Client: My target is the head decoration protein from Commensalibacter, possibly one domain of it: MTTFWGGTAQIFGNRDVSYRQDNLIAGELQPVPQNITLKGNQGILRRGTILGKDKTGVYVVSKATATDGSEKSLIVLVDTYDTGSGDVSGAGGYFTGEFNANRIIMDDSWTLETLRDAARPLALFFQDVVNADNPT

The starting antibody Fv is: VH: QVQLVQSGAEVKKPGASVKVSCKGSGYNFAMNPMHWVRQAPGQRLEWIGEIFPAELDTRYNQKFKGRVTLTVDISASTAYMELSSLRSEDTAVYYCARENKIYNTPDIWGQGTLVTVSS VL: DVVMTQSPLSLPVTPGEPASISCRSSQSLERLPGIYELNWYLQKPGQSPQLLIYGAKVRASGVPDRFSGSGSGTDFTLKISRVEAEDVGVYYCMQSLDLPLTFGQGTKVEIK

Backbone model:
Amino acid sequence: MTTFWGGTAQIFGNRDVSYRQDNLIAGELQPVPQNITLKGNQGILRRGTILGKDKTGVYVVSKATATDGSEKSLIVLVDTYDTGSGDVSGAGGYFTGEFNANRIIMDDSWTLETLRDAARPLALFFQDVVNADNPT
Amino acid sequence: QVQLVQSGAEVKKPGASVKVSCKGSGYNFAMNPMHWVRQAPGQRLEWIGEIFPAELDTRYNQKFKGRVTLTVDISASTAYMELSSLRSEDTAVYYCARENKIYNTPDIWGQGTLVTVSS
Amino acid sequence: DVVMTQSPLSLPVTPGEPASISCRSSQSLERLPGIYELNWYLQKPGQSPQLLIYGAKVRASGVPDRFSGSGSGTDFTLKISRVEAEDVGVYYCMQSLDLPLTFGQGTKVEIK
Repeated sequence: MTTFWGGTAQIFGNRDVSYRQDNLIAGELQPVPQNITLKGNQGILRRGTILGKDKTGVYVVSKATATDGSEKSLIVLVDTYDTGSGDVSGAGGYFTGEFNANRIIMDDSWTLETLRDAARPLALFFQDVVNADNPT
Repeated sequence: QVQLVQSGAEVKKPGASVKVSCKGSGYNFAMNPMHWVRQAPGQRLEWIGEIFPAELDTRYNQKFKGRVTLTVDISASTAYMELSSLRSEDTAVYYCARENKIYNTPDIWGQGTLVTVSS
Repeated sequence: DVVMTQSPLSLPVTPGEPASISCRSSQSLERLPGIYELNWYLQKPGQSPQLLIYGAKVRASGVPDRFSGSGSGTDFTLKISRVEAEDVGVYYCMQSLDLPLTFGQGTKVEIK
């Protein structure tokens, strides 16, 4: 079944709302995305992934154990991209903002505590968000 | 190693409830969604619901009409699925499965818990 | 609910030969242009399901490169380039775009 609204199979109304609510942004102000280039051959990189810039200036999945600069130059990926066909230019990154700590995607080398410490000087804040219907 | 270890098999009568536990280890339990899926004999896999542990945010398959409740104990890294008002067609193997947020799908599954509902 | 339909439901194979499994969804699985939320699982006899392919075409970590996924929109294919004895079991496609998450009927792959 396909519903058209402008020539694509994508249904307007944002699939994130139909499957899982997009609760990535935690603050009242929407962060402004900036253009980045994603390094190829990283598979599908999803909105909310913590990336860093490597020595060549392209963005990779950030690892706390990296030594090429990508452990420091942290951003939050704006949209989902397929990097299987090579580098992706014109991707979006949030360089600052307030995000739901439970909806970011970070490499296992990070803990939330170590990521917060590394991100705080960049004005990237990861807030604990709890569903109001299930307070703890 | 990432592991999910479930509680043992259960035999129940119709109308009773069952609570299956799933203990996770080797990963950040609080930050990763947990799914519950069942498989009746000879049938396809059927999604029951998911829980985001730190947020306590739950989503349920409406097929269960409020008979299922998903909960967590974060300090014990344990998820629970309770299914009430059991019927014979609820006889199945019940799996917990940790979602890999990178893949947007479950990648690590528990060993399964057989629940048998018989009169 | 998104209905997932697999074919064939039974696939006897000879080791060393290729195998192909088809999966069709009742709705497009496209999240964004070129991004499809279609996954493939293998359930070996007596075991829990294990993830093979996510995003229609990307191998999960540790999955041998003889497994490949392809497709778009509503039509998807899992291919095994050279079937090995340990590849026997039931293969499921599954969509992770819309709730509830739904699985295909399964394709039983067995050595003939």

How does it sit?

Consultant: All structures and binding effects here are computed, not measured. Numbering is sequential along each chain; binder residues are marked heavy or light, and the rest are the target's.

Heavy CDR3 lies against R46, I104 and I105, with heavy M31 on M106. The light chain covers G43, I44 and T80. Salt bridges join heavy E55 to R103, light R31 to D16, light E37 to R46 and light K57 to D82.

Client: The first trial is heavy M31→E/heavy K101→Y. The methionine rests on M106, while the lysine hydrogen-bonds to the I104 backbone and touches I105.

Consultant: The pair comes out far behind in the prediction. No reliable pose emerges. Lost nonpolar packing or an ill-fitting ring could be responsible, but the two cannot be separated.

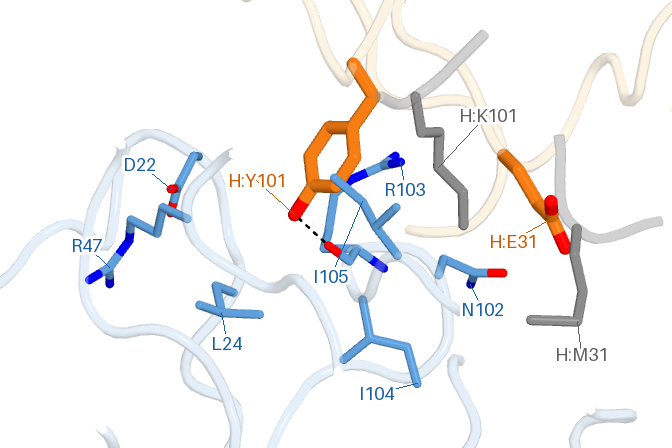
Heavy M31→E/heavy K101→Y near N102, I104 and I105, with old side chains gray, new ones orange and target residues blue. Here and below, any dashes link polar atoms that lie close in one sampled model; a bond that most other predictions lack is treated as absent in the text.

Client: What about light I35→N, where the isoleucine leans on D82?

Consultant: It is predicted to weaken binding. The pose shifts and asparagine only grazes I44 and T80, suggesting that a polar side chain packs less well here.

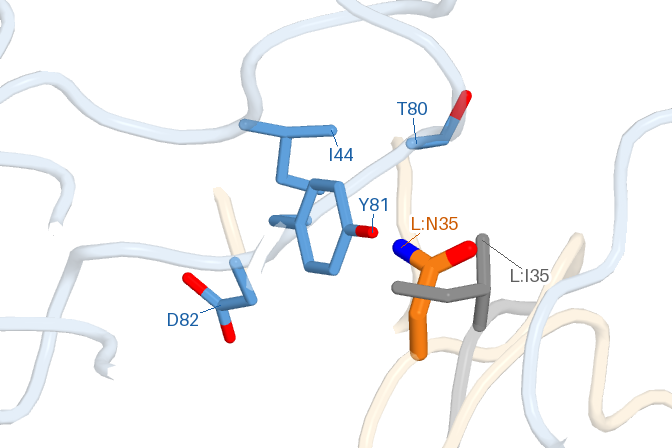
Light I35→N beside I44, T80 and D82.

Client: And heavy I102→P/light E37→A? The isoleucine touches I105 and bonds through its backbone to R46, the glutamate's salt-bridge partner.

Consultant: This is predicted to diminish binding greatly, and no dependable pose remains. Disturbing two partners of R46 at once may be too much.

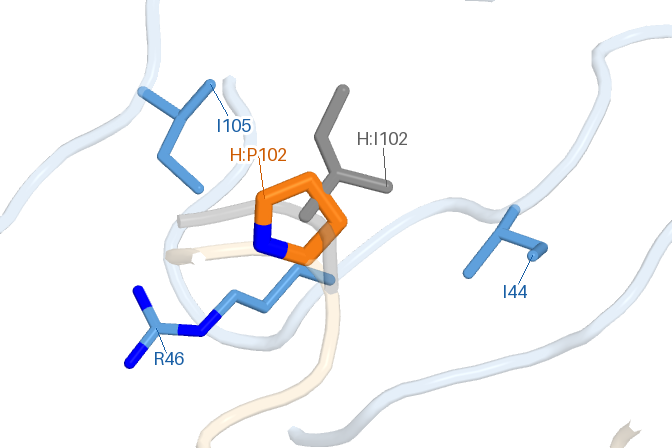
Heavy I102→P with I44, R46 and I105.

Client: Heavy F52→D/light E37→W replaces a faint contact with R103 and that same salt bridge. What follows?

Consultant: It comes out behind in the prediction. Tryptophan meets I44, aspartate finds no stable partner, and the shifted pose loses heavy CDR3's hydrogen bonds to R46 and I104. That rearrangement probably costs more than the new packing returns.

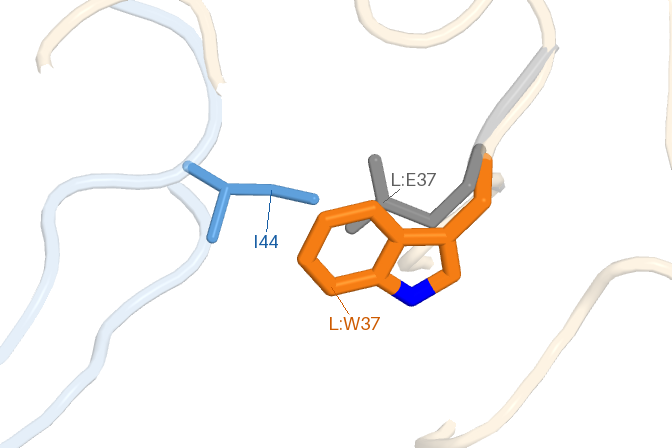
Light E37→W near I44, with the old binder laid onto the new pose.

Client: How does heavy I102→Y fare, beside R46 and I105?

Consultant: Predicted binding is about the same, so the start remains the baseline. In a shifted pose, tyrosine keeps the R46 bond, touches T49, V61 and I105 through D107, and hydrogen-bonds to the D107 backbone. More contact need not mean a better design.

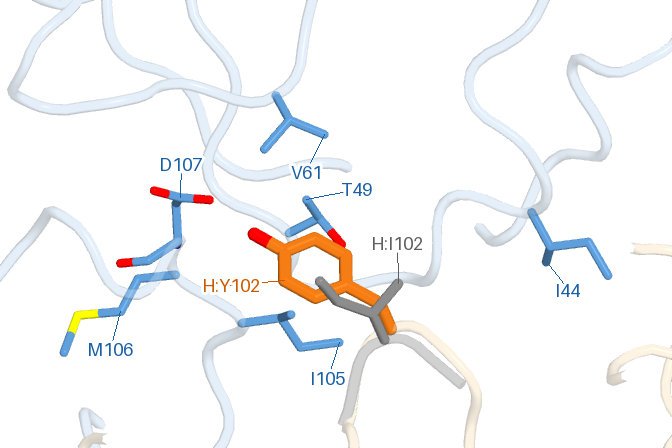
Heavy I102→Y among T49, V61, I105 and D107.

Client: And heavy I102→A, replacing the same isoleucine?

Consultant: That is predicted to strengthen binding and becomes the baseline. Alanine keeps the backbone bond to R46 but leaves I105. The backbone seems to do the useful work, and a small side chain may let the loop settle more easily.

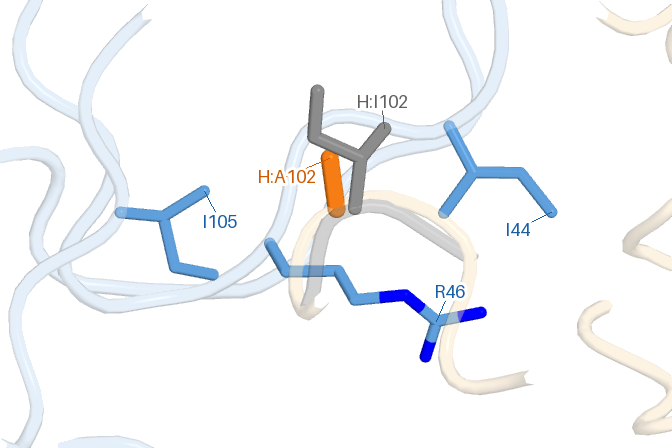
Heavy I102→A with I44, R46 and I105.

Client: Next is heavy Y103→S/light E30→V. The tyrosine now only brushes R46, and the glutamate has no lasting contact.

Consultant: The prediction puts this behind the baseline. Neither site gains a partner, while heavy M31 slips from I104, M106 and L112 to N102. The cost may be indirect, through altered loop shape.

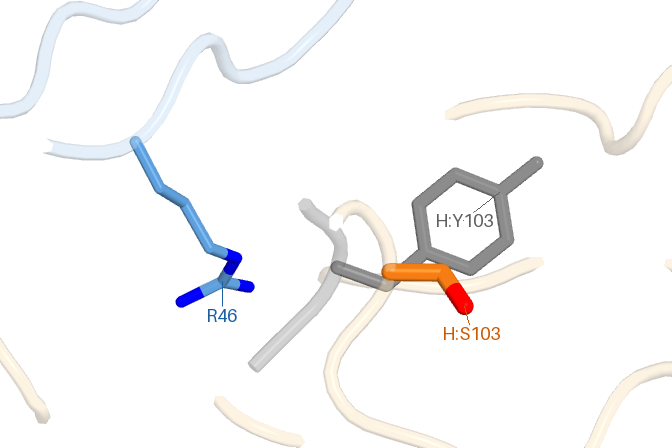
Heavy Y103→S beside R46.

Client: What of light D98→E? The aspartate touches G13 and hydrogen-bonds to the N14 backbone.

Consultant: It comes out level in the prediction and is not kept. The longer glutamate loses those contacts, but the pose moves and heavy E55 gains bonds to N100 and N131, perhaps compensating.

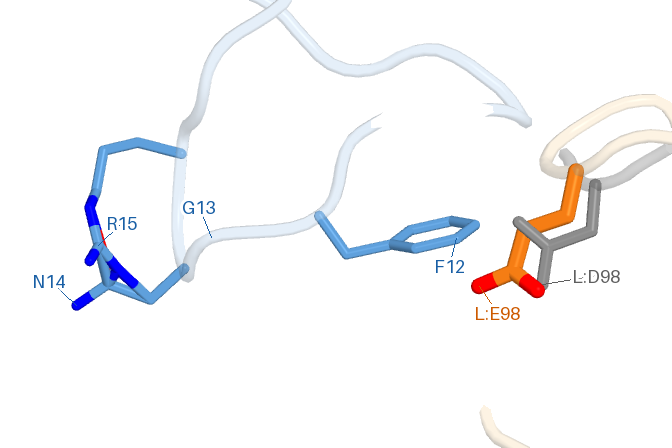
Light D98→E near G13 and N14.

Client: And light I35→F, with the isoleucine now resting on I44?

Consultant: This substitution is predicted to diminish binding. The ring reaches I44, R46 and T80, but the binder shifts, parting heavy R98 from D108 and light V58 from G43. Given the asparagine result, the site appears to prefer a medium-sized nonpolar residue.

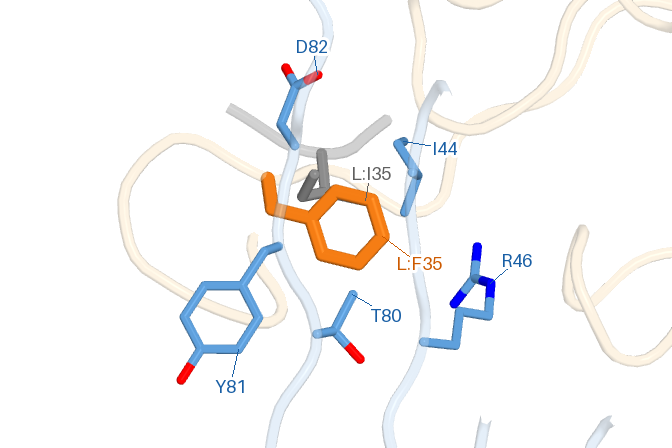
Light I35→F against I44, R46 and T80.

Client: Light R31→Y/light E37→A changes the salt-bridge partners of D16 and R46. How does that compare?

Consultant: Predicted binding hardly changes, and the baseline stays. Alanine makes no contact, while tyrosine lies against I11 and hydrogen-bonds to D16 and, backbone to backbone, F12. Either these contacts compensate or the bridges contribute little.

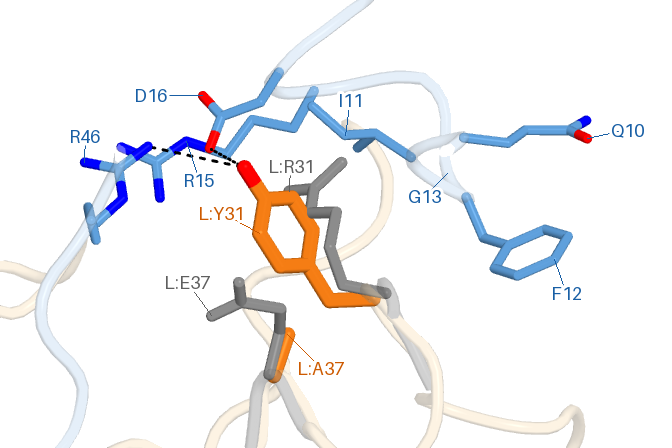
Light R31→Y/light E37→A with I11, F12, D16 and R46.

Client: What about heavy F52→V/heavy K101→G? Here the phenylalanine sits on Y19 and R20; the lysine touches I105 and bonds to the N102 and I104 backbones.

Consultant: The pair roughly ties in the prediction and is not carried forward. The pose shifts, valine loses contact and glycine only skims R46 and I105. The contacts don't explain why this is tolerated.

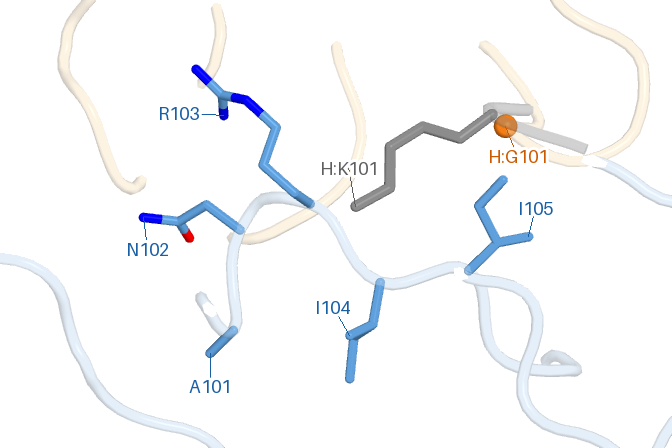
Heavy K101→G near N102, I104 and I105.

Client: Heavy N28 makes only glancing contact with M106 and L112. What does heavy N28→D do?

Consultant: It is predicted to boost binding and joins the baseline. Aspartate settles against M106 and T111 and hydrogen-bonds to the L112 backbone, though heavy M31 leaves I104. A carboxylate is a good acceptor for a backbone NH, which plausibly explains the gain.

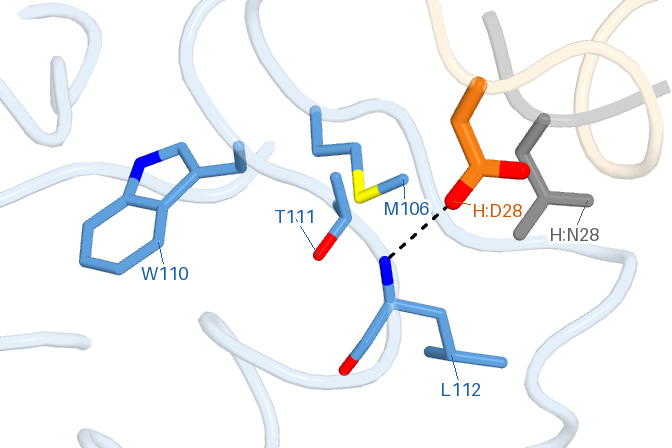
Heavy N28→D beside M106, T111 and L112.

Client: And heavy E99→Y/light R31→S? The old residues form salt bridges with R15 and D16, respectively.

Consultant: Together they come out ahead in the prediction, and both are kept. Neither new residue holds a steady contact, and light L99 leaves R15, so the contacts offer no clear explanation. Possibly those charges cost more to strip of water than their bridges repay; neither substitution can be credited alone.

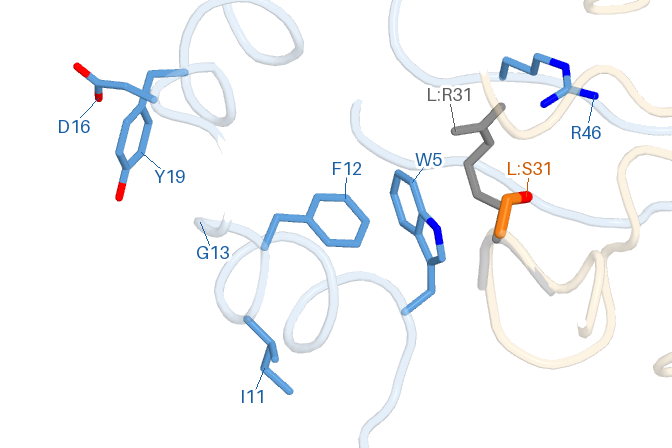
Light R31→S near I11, F12 and D16.

Client: How about heavy A102→P, where alanine's backbone bonds to R46?

Consultant: Proline is predicted to weaken binding. The bond survives and contact with I105 returns, so the ring's added bulk or rigidity probably suits the loop less well than alanine.

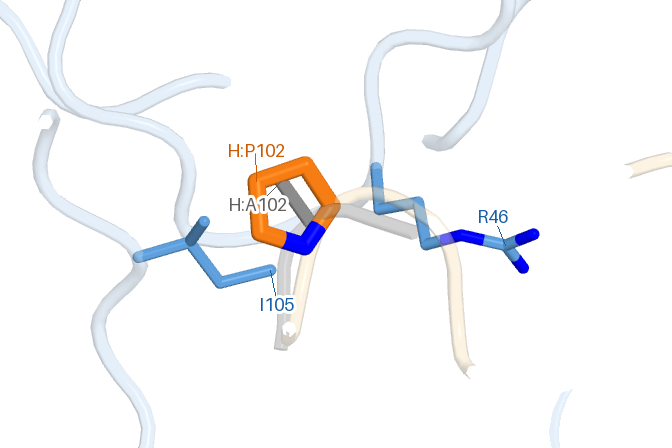
Heavy A102→P with R46 and I105.

Client: And heavy L56→G, where leucine now scarcely reaches N134?

Consultant: The prediction is essentially unchanged, so leucine stays. Glycine makes no stable contact and the pose shifts, suggesting this side chain contributes little.

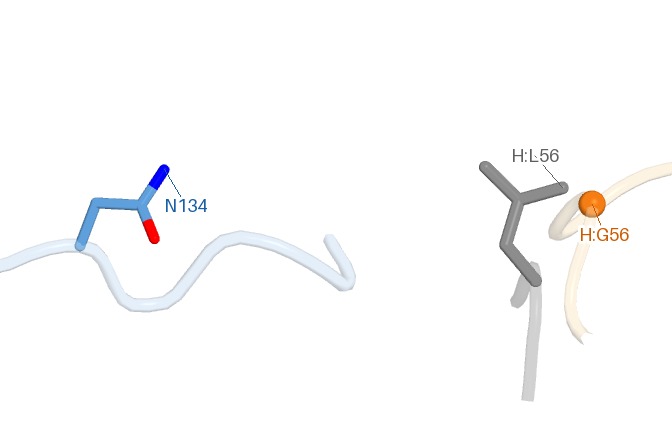
Heavy L56→G near N134.

Client: What about heavy E55→L? The glutamate touches N102, pairs with R103 and bonds through its backbone to N134.

Consultant: It comes out even with the baseline in the prediction and is not adopted. Leucine retains only the N102 contact, which heavy M31 and heavy F52 join in a shifted pose. That packing may offset the lost polar bonds.

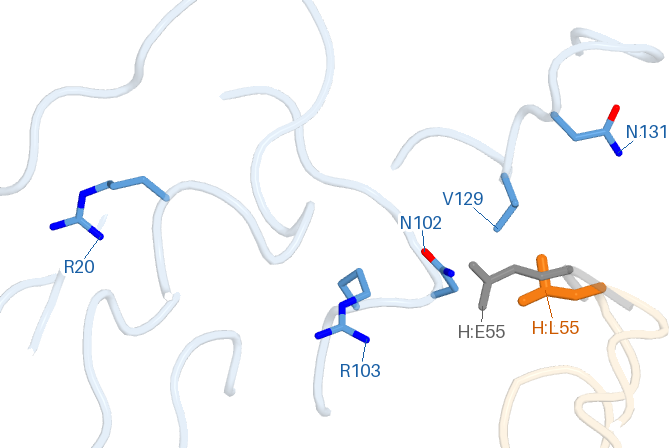
Heavy E55→L beside N102 and R103.

Client: Which design ranks highest overall?

Consultant: The one carrying heavy N28→D/heavy E99→Y/heavy I102→A/light R31→S comes out far ahead of the start in the prediction, with a confidently modelled interface: VH: QVQLVQSGAEVKKPGASVKVSCKGSGYDFAMNPMHWVRQAPGQRLEWIGEIFPAELDTRYNQKFKGRVTLTVDISASTAYMELSSLRSEDTAVYYCARYNKAYNTPDIWGQGTLVTVSS VL: DVVMTQSPLSLPVTPGEPASISCRSSQSLESLPGIYELNWYLQKPGQSPQLLIYGAKVRASGVPDRFSGSGSGTDFTLKISRVEAEDVGVYYCMQSLDLPLTFGQGTKVEIK

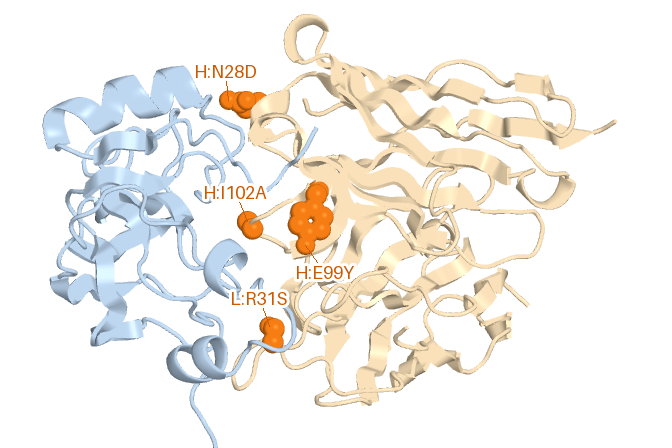
The whole final complex, with the target pale blue, the binder pale orange and side chains that differ from the start as orange spheres.

Client: So what does this target want from a binder?

Consultant: The predictions favor gripping two stretches, G43 to R46 and N102 to L112. On the first, they favor a small alanine at heavy 102, its backbone bonded to R46, and a medium-sized nonpolar residue at light 35, covering I44 alongside light V58. On the second, they favor aspartate at heavy 28 for the L112 backbone, with nonpolar heavy M31 on M106 and L112.

Salt bridges to R20, R46, D82, R103 and D108 complete the modelled interface, though those to R46 and R103 appear replaceable, and the top design does without those to R15 and D16. The predictions argue against proline at heavy 102, asparagine or phenylalanine at light 35, and combinations that pull heavy M31 off M106 or change heavy 102 and light 37 together.